# Shaping a helical minibinder against an AsnC-type protein

The target is an HTH asnC-type domain-containing protein from Pseudomonadota: MAGCGMRIMGKLDRFDAQLLNLLQQDALATAETLAASVPLSASAITRRVRRLRSEGWIAADVALLAPRLTARRLRALVTVQVHEHDETRGIAALRERLAAADEVQMILDIAGADDLAVLVCARDMGHYNELAERLFQNNPAVRRYQTSFVKRVHKQSAATMLDGDDVRVE

The starting design is a 77-residue minibinder: SKKEKEEKKKLLKKKIKKLSKLQEKLSKKIDKVHKKMKKKGFKDKKLNKKFDKLYKAYQEVEEKKNEYQQQINELDQ

In silico complex, binder last:
């Protein structure tokens, strides 16, 4: 569950940032491969990467599936407006149901006219309608929701490239 | 040969261009069906099937374009 992220300043140096940037591109890169780009010995890189993982700077390692397995899925971007008041337990329950659903790939609290943005991955319209009934229509906190279907993804990246502002500690 | 690689790349790019035009036509049809679906609360079975068919066709074109692009990339190696 929650790892860290509270104390990222003061514990990383520029070599750590370089390693994290490279590992965000290829988490299976060997210390030997990383040494081609980072001026450290392979043994020093191994120790640093082990520390970066044990201290929680790398939250997870996951596989990204090939598009031939995933591209035909129907992805829906759903914006949700909730009724006012944190006092409704439906908002918290909605977030928990969304987080537990395998078909939900993204849940964002957003600023603006809507309160949540949710990315849902379904097999087809029938599957989407079943999900929408369970996740949105049957939650009393939901005032309205609107669905836009994703036609094509031009770019999708999880990477956050670090620079000197992220690691400047002497 | 280098000449053969350039002729193959030209053919592949032409195929991608034709597929892109088809994809734009599919995209417009998807938009029209989606508008009708939204008016009916996404519950109209015939519109949903039409949308699913158009959506899958759109994705098949995208897959084919990516295959040709990969072949182009391989020729540059």
């Amino acid at each position: 569950m929650a790892g860290c992220g509270m104390r990222i300043m003061g514990k990383l140096d520029r070599f750590d940032a370089q390693l994290l940037n490279l590992l965000q591109q290829d988490a299976l890169a060997t210390a030997e491969t990383l040494a081609a780009s980072v001026p450290l010995s392979a043994s020093a890189i191994t120790r640093r990467v082990r520390r970066l993982r044990s201290e929680g700077w790398i939250a997870a390692d996951v596989a990204l599936l090939a598009p031939r397995l995933t591209a035909r899925r129907l992805r829906a971007l759903v914006t949700v407006q909730v009724h006012e008041h944190d006092e409704t337990r439906g908002i918290a329950a909605l977030r928990e149901r969304l987080a537990a659903a395998d078909e939900v790939q993204m849940i964002l609290d957003i600023a603006g006219a809507d309160d949540l943005a949710v990315l849902v991955c379904a097999r087809d319209m029938g599957h989407y309608n079943e999900l929408a009934e369970r996740l949105f229509q049957n939650n009393p906190a939901v005032r309205r929701y609107q669905t836009s279907f994703v036609k094509r993804v031009h770019k999708q990246s999880a990477a956050t490239m670090l620079d000197g502002d992220d690691v400047r500690v002497e | 040969s280098k000449k053969e690689k350039e002729e193959k790349k030209k053919l592949l790019k032409k195929k991608i261009k034709k597929l892109s035009k088809l994809q734009e036509k599919l995209s417009k049809k998807i938009d029209k069906v989606h508008k009708k679906m939204k008016k009916k609360g996404f519950k109209d079975k015939k519109l949903n099937k039409k949308f699913d068919k158009l959506y899958k066709a759109y994705q098949e074109v995208e897959e084919k374009k990516n295959e040709y692009q990969q072949q182009i990339n391989e020729l540059d190696q």

The target site combines a hydrophobic patch (L74, M125 and F149) with positively charged loop residues (R72, K151 and R152). The binder meets it with two helices and their connecting loop, placing its M37, F42 and F51 against the patch.

All structures and binding effects here are computed, not measured. Each round alters the parent sequence, meaning the best design so far, and every change is to the binder.

## Round 1: F42W/N48L

Does the F42W/N48L variant weaken or strengthen the binder's association with the target?

Prediction: Weakens it. In the parent sequence, loop residue F42 rests against target M125, T147 and F149, while N48 on helix 2 also touches M125. The variant cannot be placed reliably. Tryptophan may be too bulky here, but its effect cannot be separated from the leucine's.

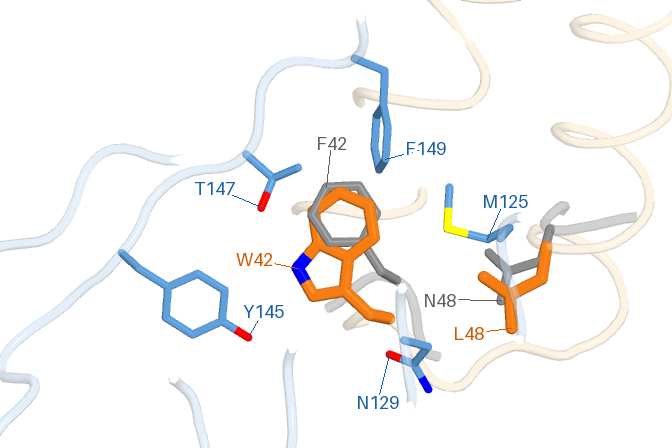
F42W/N48L beside target M125, N129, T147 and F149, with old side chains gray, new ones orange and target residues blue. These views use one predicted model apiece and draw its polar contacts as dashes; a bond that most other predictions lack is treated as absent in the text.

## Round 2: I30D

Does I30D cost us anything in binding?

Prediction: Yes, binding weakens. I30 on helix 1 lies against target K151, and the aspartate variant has no dependable bound arrangement. An acid beside a lysine sounds attractive, but lysine also has a long hydrocarbon stem, which probably benefits from a nonpolar neighbor.

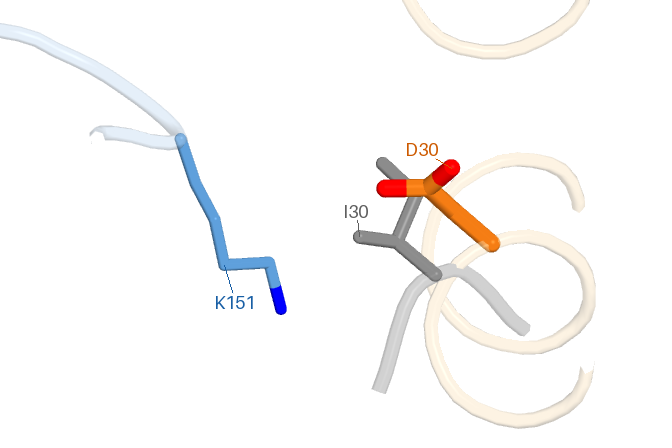
I30D beside target K151.

## Round 3: D52H/Y55E/Q59W

Does D52H/Y55E/Q59W weaken or strengthen binding?

Prediction: Weakens. These helix 2 residues originally hydrogen-bond to the target backbone: D52 at M125, Y55 at R73 and V150, and Q59 at K151. The variant's placement is uncertain. Disrupting those bonds is a plausible cause, though no single change can be blamed.

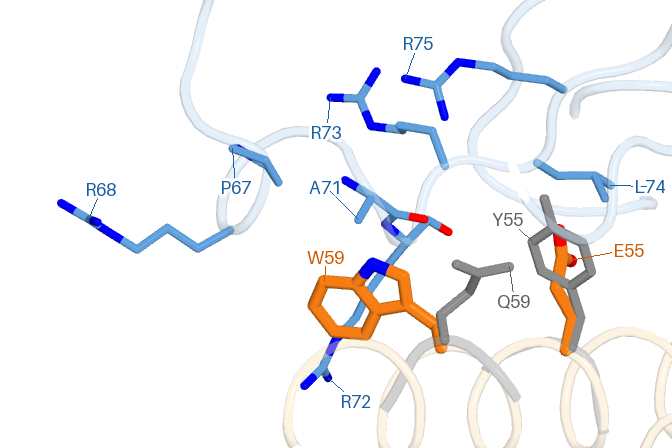
Y55E and Q59W laid onto the parent's pose, near target R72, R73, L74 and R75.

## Round 4: N66H

What's the call on N66H: keep, cut, or indifferent?

Prediction: Indifferent; binding is flat. Neither asparagine nor histidine makes lasting contact with the target from this spot on helix 2, and N66 stays.

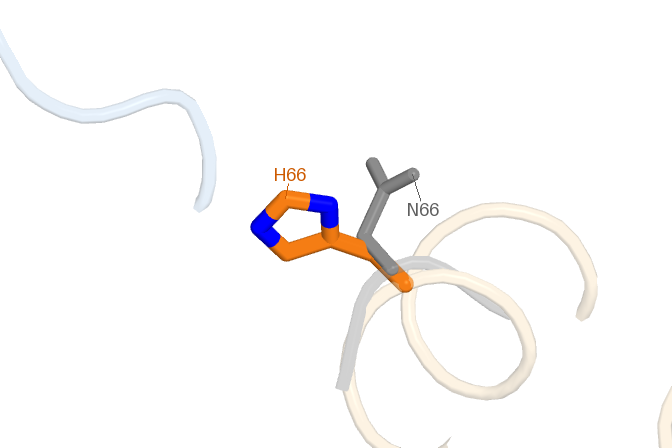
N66H, with no target residue close enough to draw.

## Round 5: E62D

Does E62D weaken or strengthen the association?

Prediction: Does neither. Both acids at this helix 2 position touch target R152 and form a salt bridge with it, so the shorter reach seems sufficient. The parent sequence keeps E62.

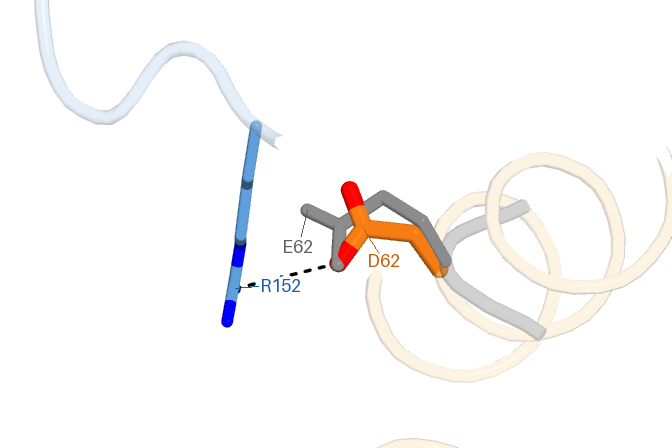
E62D beside target R152.

## Round 6: D52T/Y58M

Is there a binding cost to D52T/Y58M?

Prediction: Yes, binding drops. Binder D52 sits near target D124, another acid, while binder Y58 leans on target K151 and R152. Threonine removes the like charge but may sacrifice the hydrogen bond to the target's M125 backbone. Without a convincing model of the variant complex, the cause remains open.

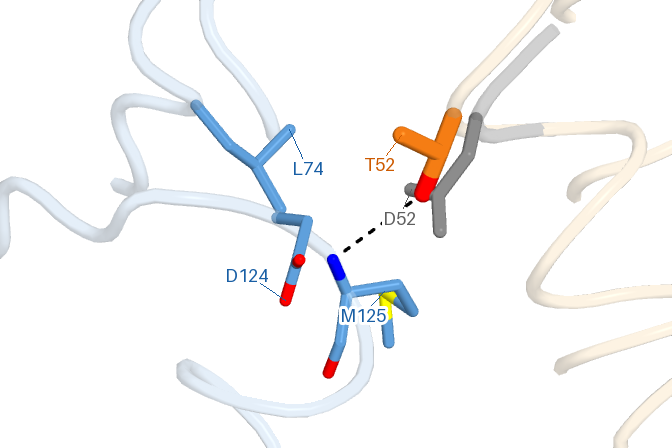
D52T beside target L74, D124 and M125.

## Round 7: N48I/D52W

Does N48I/D52W weaken or strengthen binding?

Prediction: Weakens. Both original residues touch target M125, and the variant finds no clear way to sit. Hydrophobic groups might seem suited to methionine, but these replacements bring different shapes and lose aspartate's hydrogen-bond acceptors, either of which could matter.

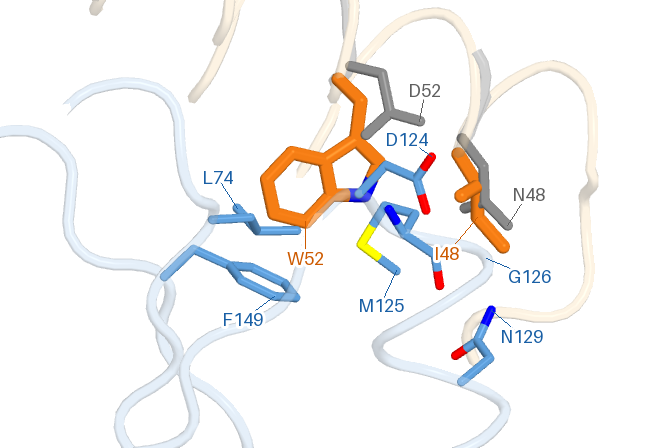
N48I/D52W laid onto the parent's pose, near target D124, M125, G126 and N129.

## Round 8: H34Y

Keep, cut, or indifferent on H34Y?

Prediction: Keep; binding improves. H34 on helix 1 rests against target F149. Tyrosine preserves that contact and adds a hydrogen bond to the backbone of target T147. Its longer, hydroxyl-tipped side chain apparently does both jobs at once, and Y34 joins the parent sequence.

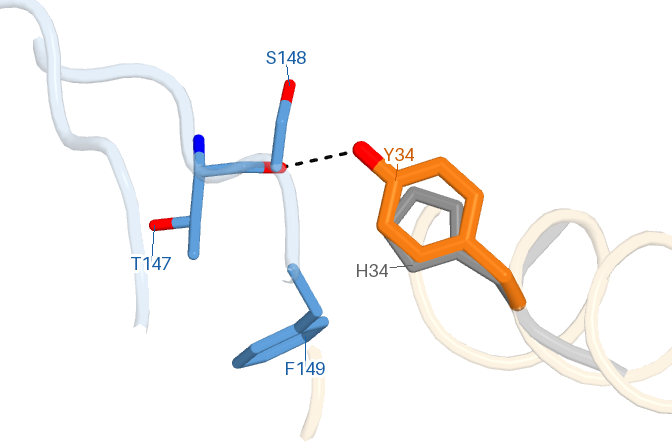
H34Y beside target T147, S148 and F149.

## Round 9: Y34Q/F42R/K65R

Does Y34Q/F42R/K65R weaken or strengthen the association?

Prediction: Weakens it. The changes remove the aromatic rings at binder positions 34 and 42, both neighbors of target F149, and leave a positive charge at 65, which lies near target R152 in the parent. No trustworthy complex emerges. Polar replacements probably suit the hydrophobic patch poorly.

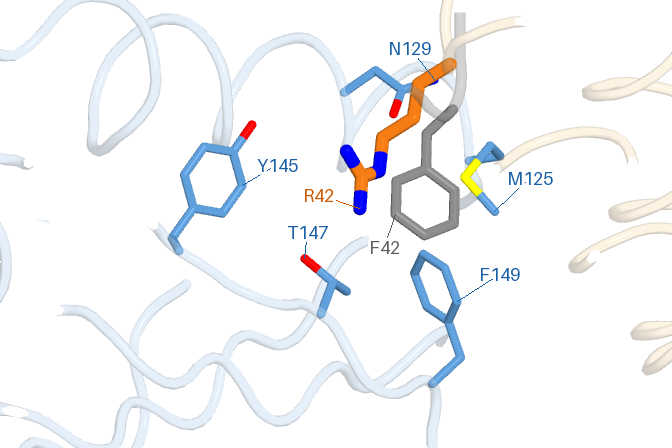
F42R beside target M125, N129, T147 and F149.

## Round 10: Q23H/E62D

Does Q23H/E62D cost us anything?

Prediction: No cost; binding holds. Q23 on helix 1 only grazes target R152, whereas histidine settles against it, and binder D62 maintains the salt bridge to that arginine. The added contact brings no evident benefit, so neither change is carried forward.

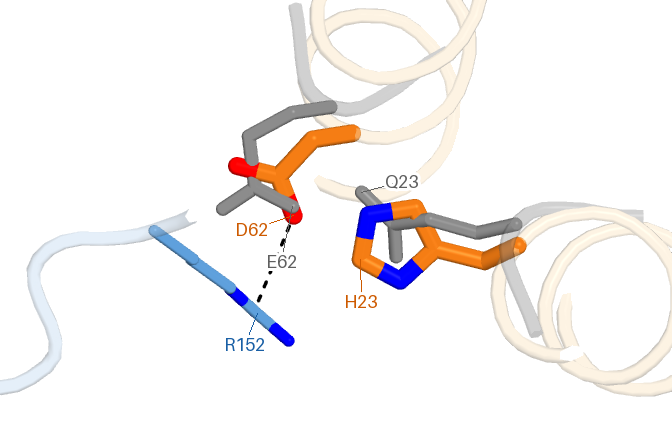
Q23H/E62D around target R152.

## Round 11: E63I/N66H

Does E63I/N66H weaken or strengthen binding?

Prediction: Strengthens. On helix 2, position 63 gives up its salt bridge with target R72, but isoleucine nestles against target R68, A71 and R72. Binder H66 now reaches target P67. Broader packing appears to outweigh the lost charge pair.

N66H alone is neutral in round 4, which points toward I63, but the histidine's new contact means it may contribute here. Both changes are kept.

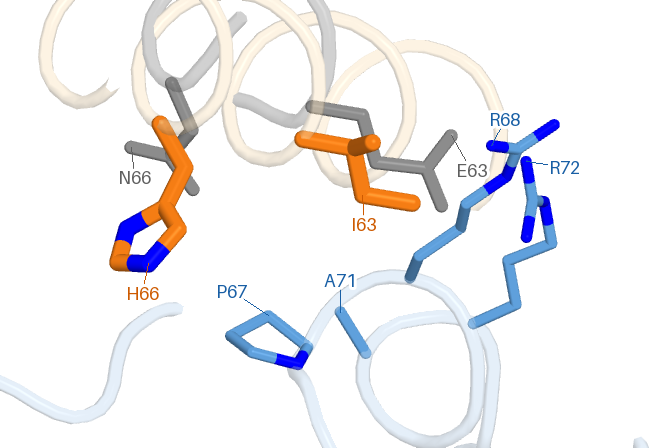
E63I/N66H beside target P67, R68, A71 and R72.

## Round 12: Y58M/E60D/K64Q

What's the call on Y58M/E60D/K64Q: keep, cut, or indifferent?

Prediction: Keep; binding improves. Along helix 2, M58 retains tyrosine's contact with target R152 but not K151, D60 preserves the salt bridge to target R72, and position 64 stays off the interface.

Elsewhere, binder F42 and E62 lose packing against target T147 and R152 respectively, and binder Y55 loses its hydrogen bond to target R73. The contacts do not explain the gain. All three changes enter the parent sequence.

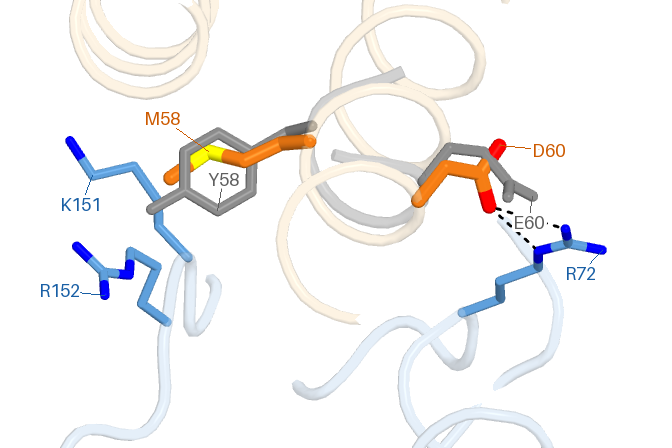
Y58M and E60D beside target R72, K151 and R152.

## Round 13: N48V/M58W

Does N48V/M58W weaken or strengthen the association?

Prediction: Weakens it, by a lot. V48 still touches target M125, and W58 reaches target K151 as well as R152. The binder shifts, its F42 regaining target T147 and its Q59 bonding to the backbone of target A71.

Extra contacts need not mean a better fit. The bulky tryptophan may force the shift, or the branched valine may sit poorly in the helix.

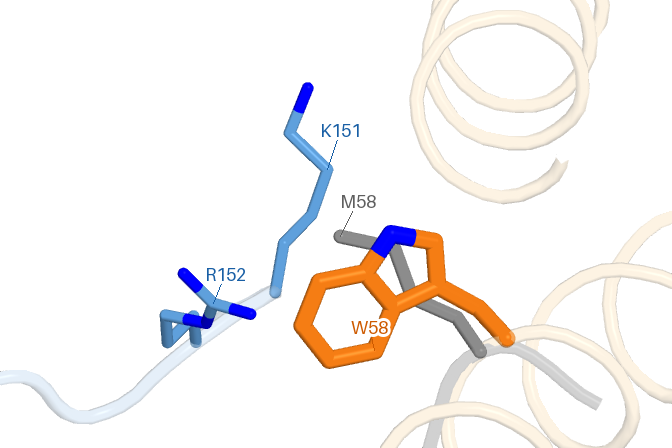
M58W beside target K151 and R152.

## Round 14: S20D/E24D/Q59A

Does S20D/E24D/Q59A cost us anything in binding?

Prediction: No, it gains binding. Positions 20 and 24 on helix 1, previously without stable partners, both form salt bridges with target R152 as the binder repositions. On helix 2, A59 stays against target A71 and R72 but loses glutamine's hydrogen bond to the K151 backbone.

The new charge pairs are a likely benefit, and the small alanine may allow the move. All three changes are carried forward.

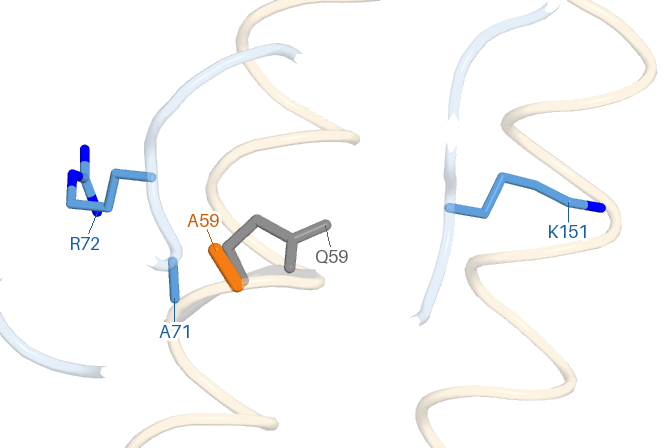
Q59A beside target A71, R72 and K151.

## Round 15: I30W/Y34F

Does I30W/Y34F weaken or strengthen binding?

Prediction: Weakens. W30 touches target F149 in addition to K151. F34 remains against F149 but lacks the hydroxyl that bonds to target T147. Binder Y55 also trades its contacts with target R75 and V150 for R73. The missing hydroxyl fits the lesson of round 8, although crowding by tryptophan could contribute.

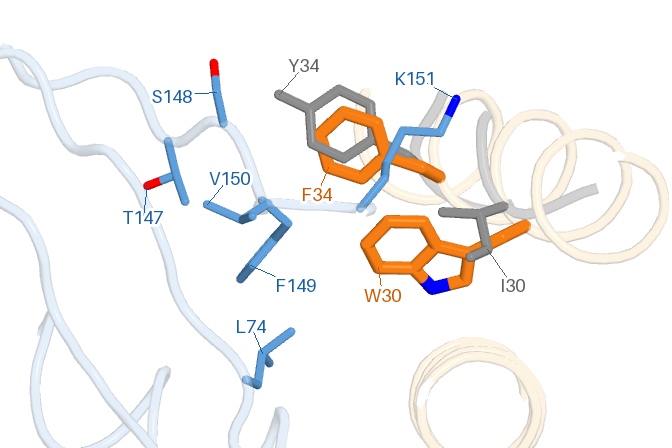
I30W/Y34F beside target T147, F149, V150 and K151.

## Round 16: D20L/K43T/D52N

Keep, cut, or indifferent on D20L/K43T/D52N?

Prediction: Cut; binding worsens. L20 loses the salt bridge and only brushes target R152, while loop position 43 loses its faint contact with target N129 and E133. N52 keeps the bond to the target's M125 backbone without repelling D124. Binder Y55 also gains contact with target R73 and stops packing against V150. Losing the salt bridge may outweigh any relief at 52.

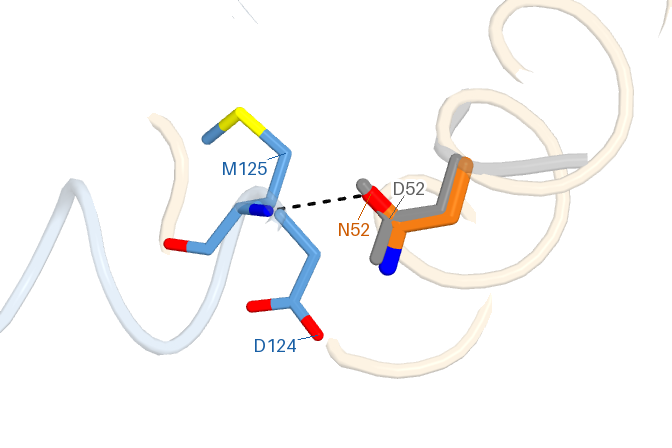
D52N beside target D124 and M125.

## Round 17: D52N/M58Y/A59Q

Does D52N/M58Y/A59Q weaken or strengthen the association?

Prediction: Weakens it. The restored Y58 and Q59 recover their contacts with target K151, while N52 keeps only its hydrogen bond to target M125. Target R152 regains binder E62 but loses its packing with binder Q23 and its salt bridge with binder D24. That suggests the arginine is better held by helix 1, though D52N may also carry a cost.

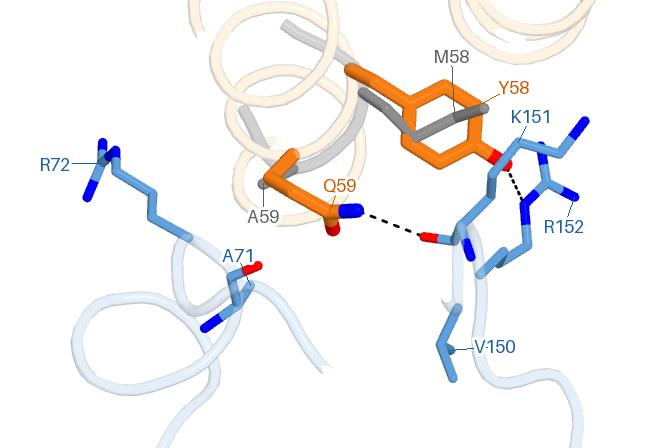
M58Y and A59Q beside target A71, R72, K151 and R152.

## What this target wants from a binder

The best design comes from round 14: SKKEKEEKKKLLKKKIKKLDKLQDKLSKKIDKVYKKMKKKGFKDKKLNKKFDKLYKAMADVEIQKHEYQQQINELDQ

It carries S20D/E24D/H34Y/Y58M/Q59A/E60D/E63I/K64Q/N66H and is predicted to bind far better than the start, with a confidently modelled interface.

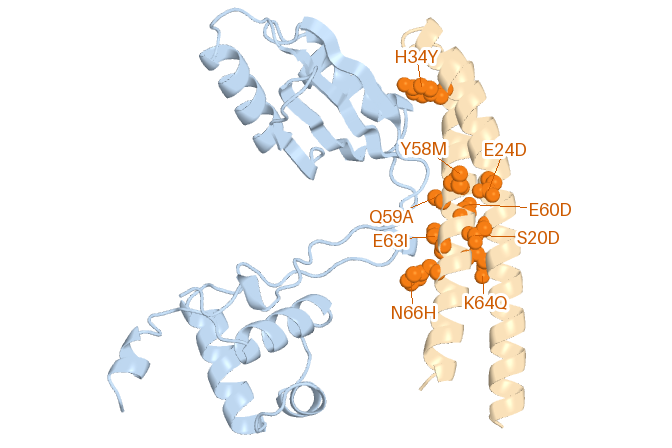
The final complex, with the target pale blue, the binder pale orange and side chains that differ from the start as orange spheres.

The predictions favor a hydrophobic center, with binder M37, F42 and F51 covering the target's L74, M125 and F149. Tyrosines at binder positions 34 and 55 suit its edges, combining ring packing with hydrogen bonds to the target backbone.

Around that center, the favored design pairs acids with the target's basic loops: binder D20 and D24 with R152, D31 with K151, and D60 with R72. Nonpolar contact appears to matter here too. Binder I30 lies along target K151 and M58 along R152, while the small A59, I63 and H66 cover the target stretch from P67 to R72.

The predictions disfavor aspartate at binder position 30. They also go against every variant that introduces tryptophan, puts a hydrophobic residue at 48, replaces D52, or swaps the rings at 34, 42 or 55 for polar side chains. Those changes all come in combinations, so treat them as cautions whose individual effects remain untested.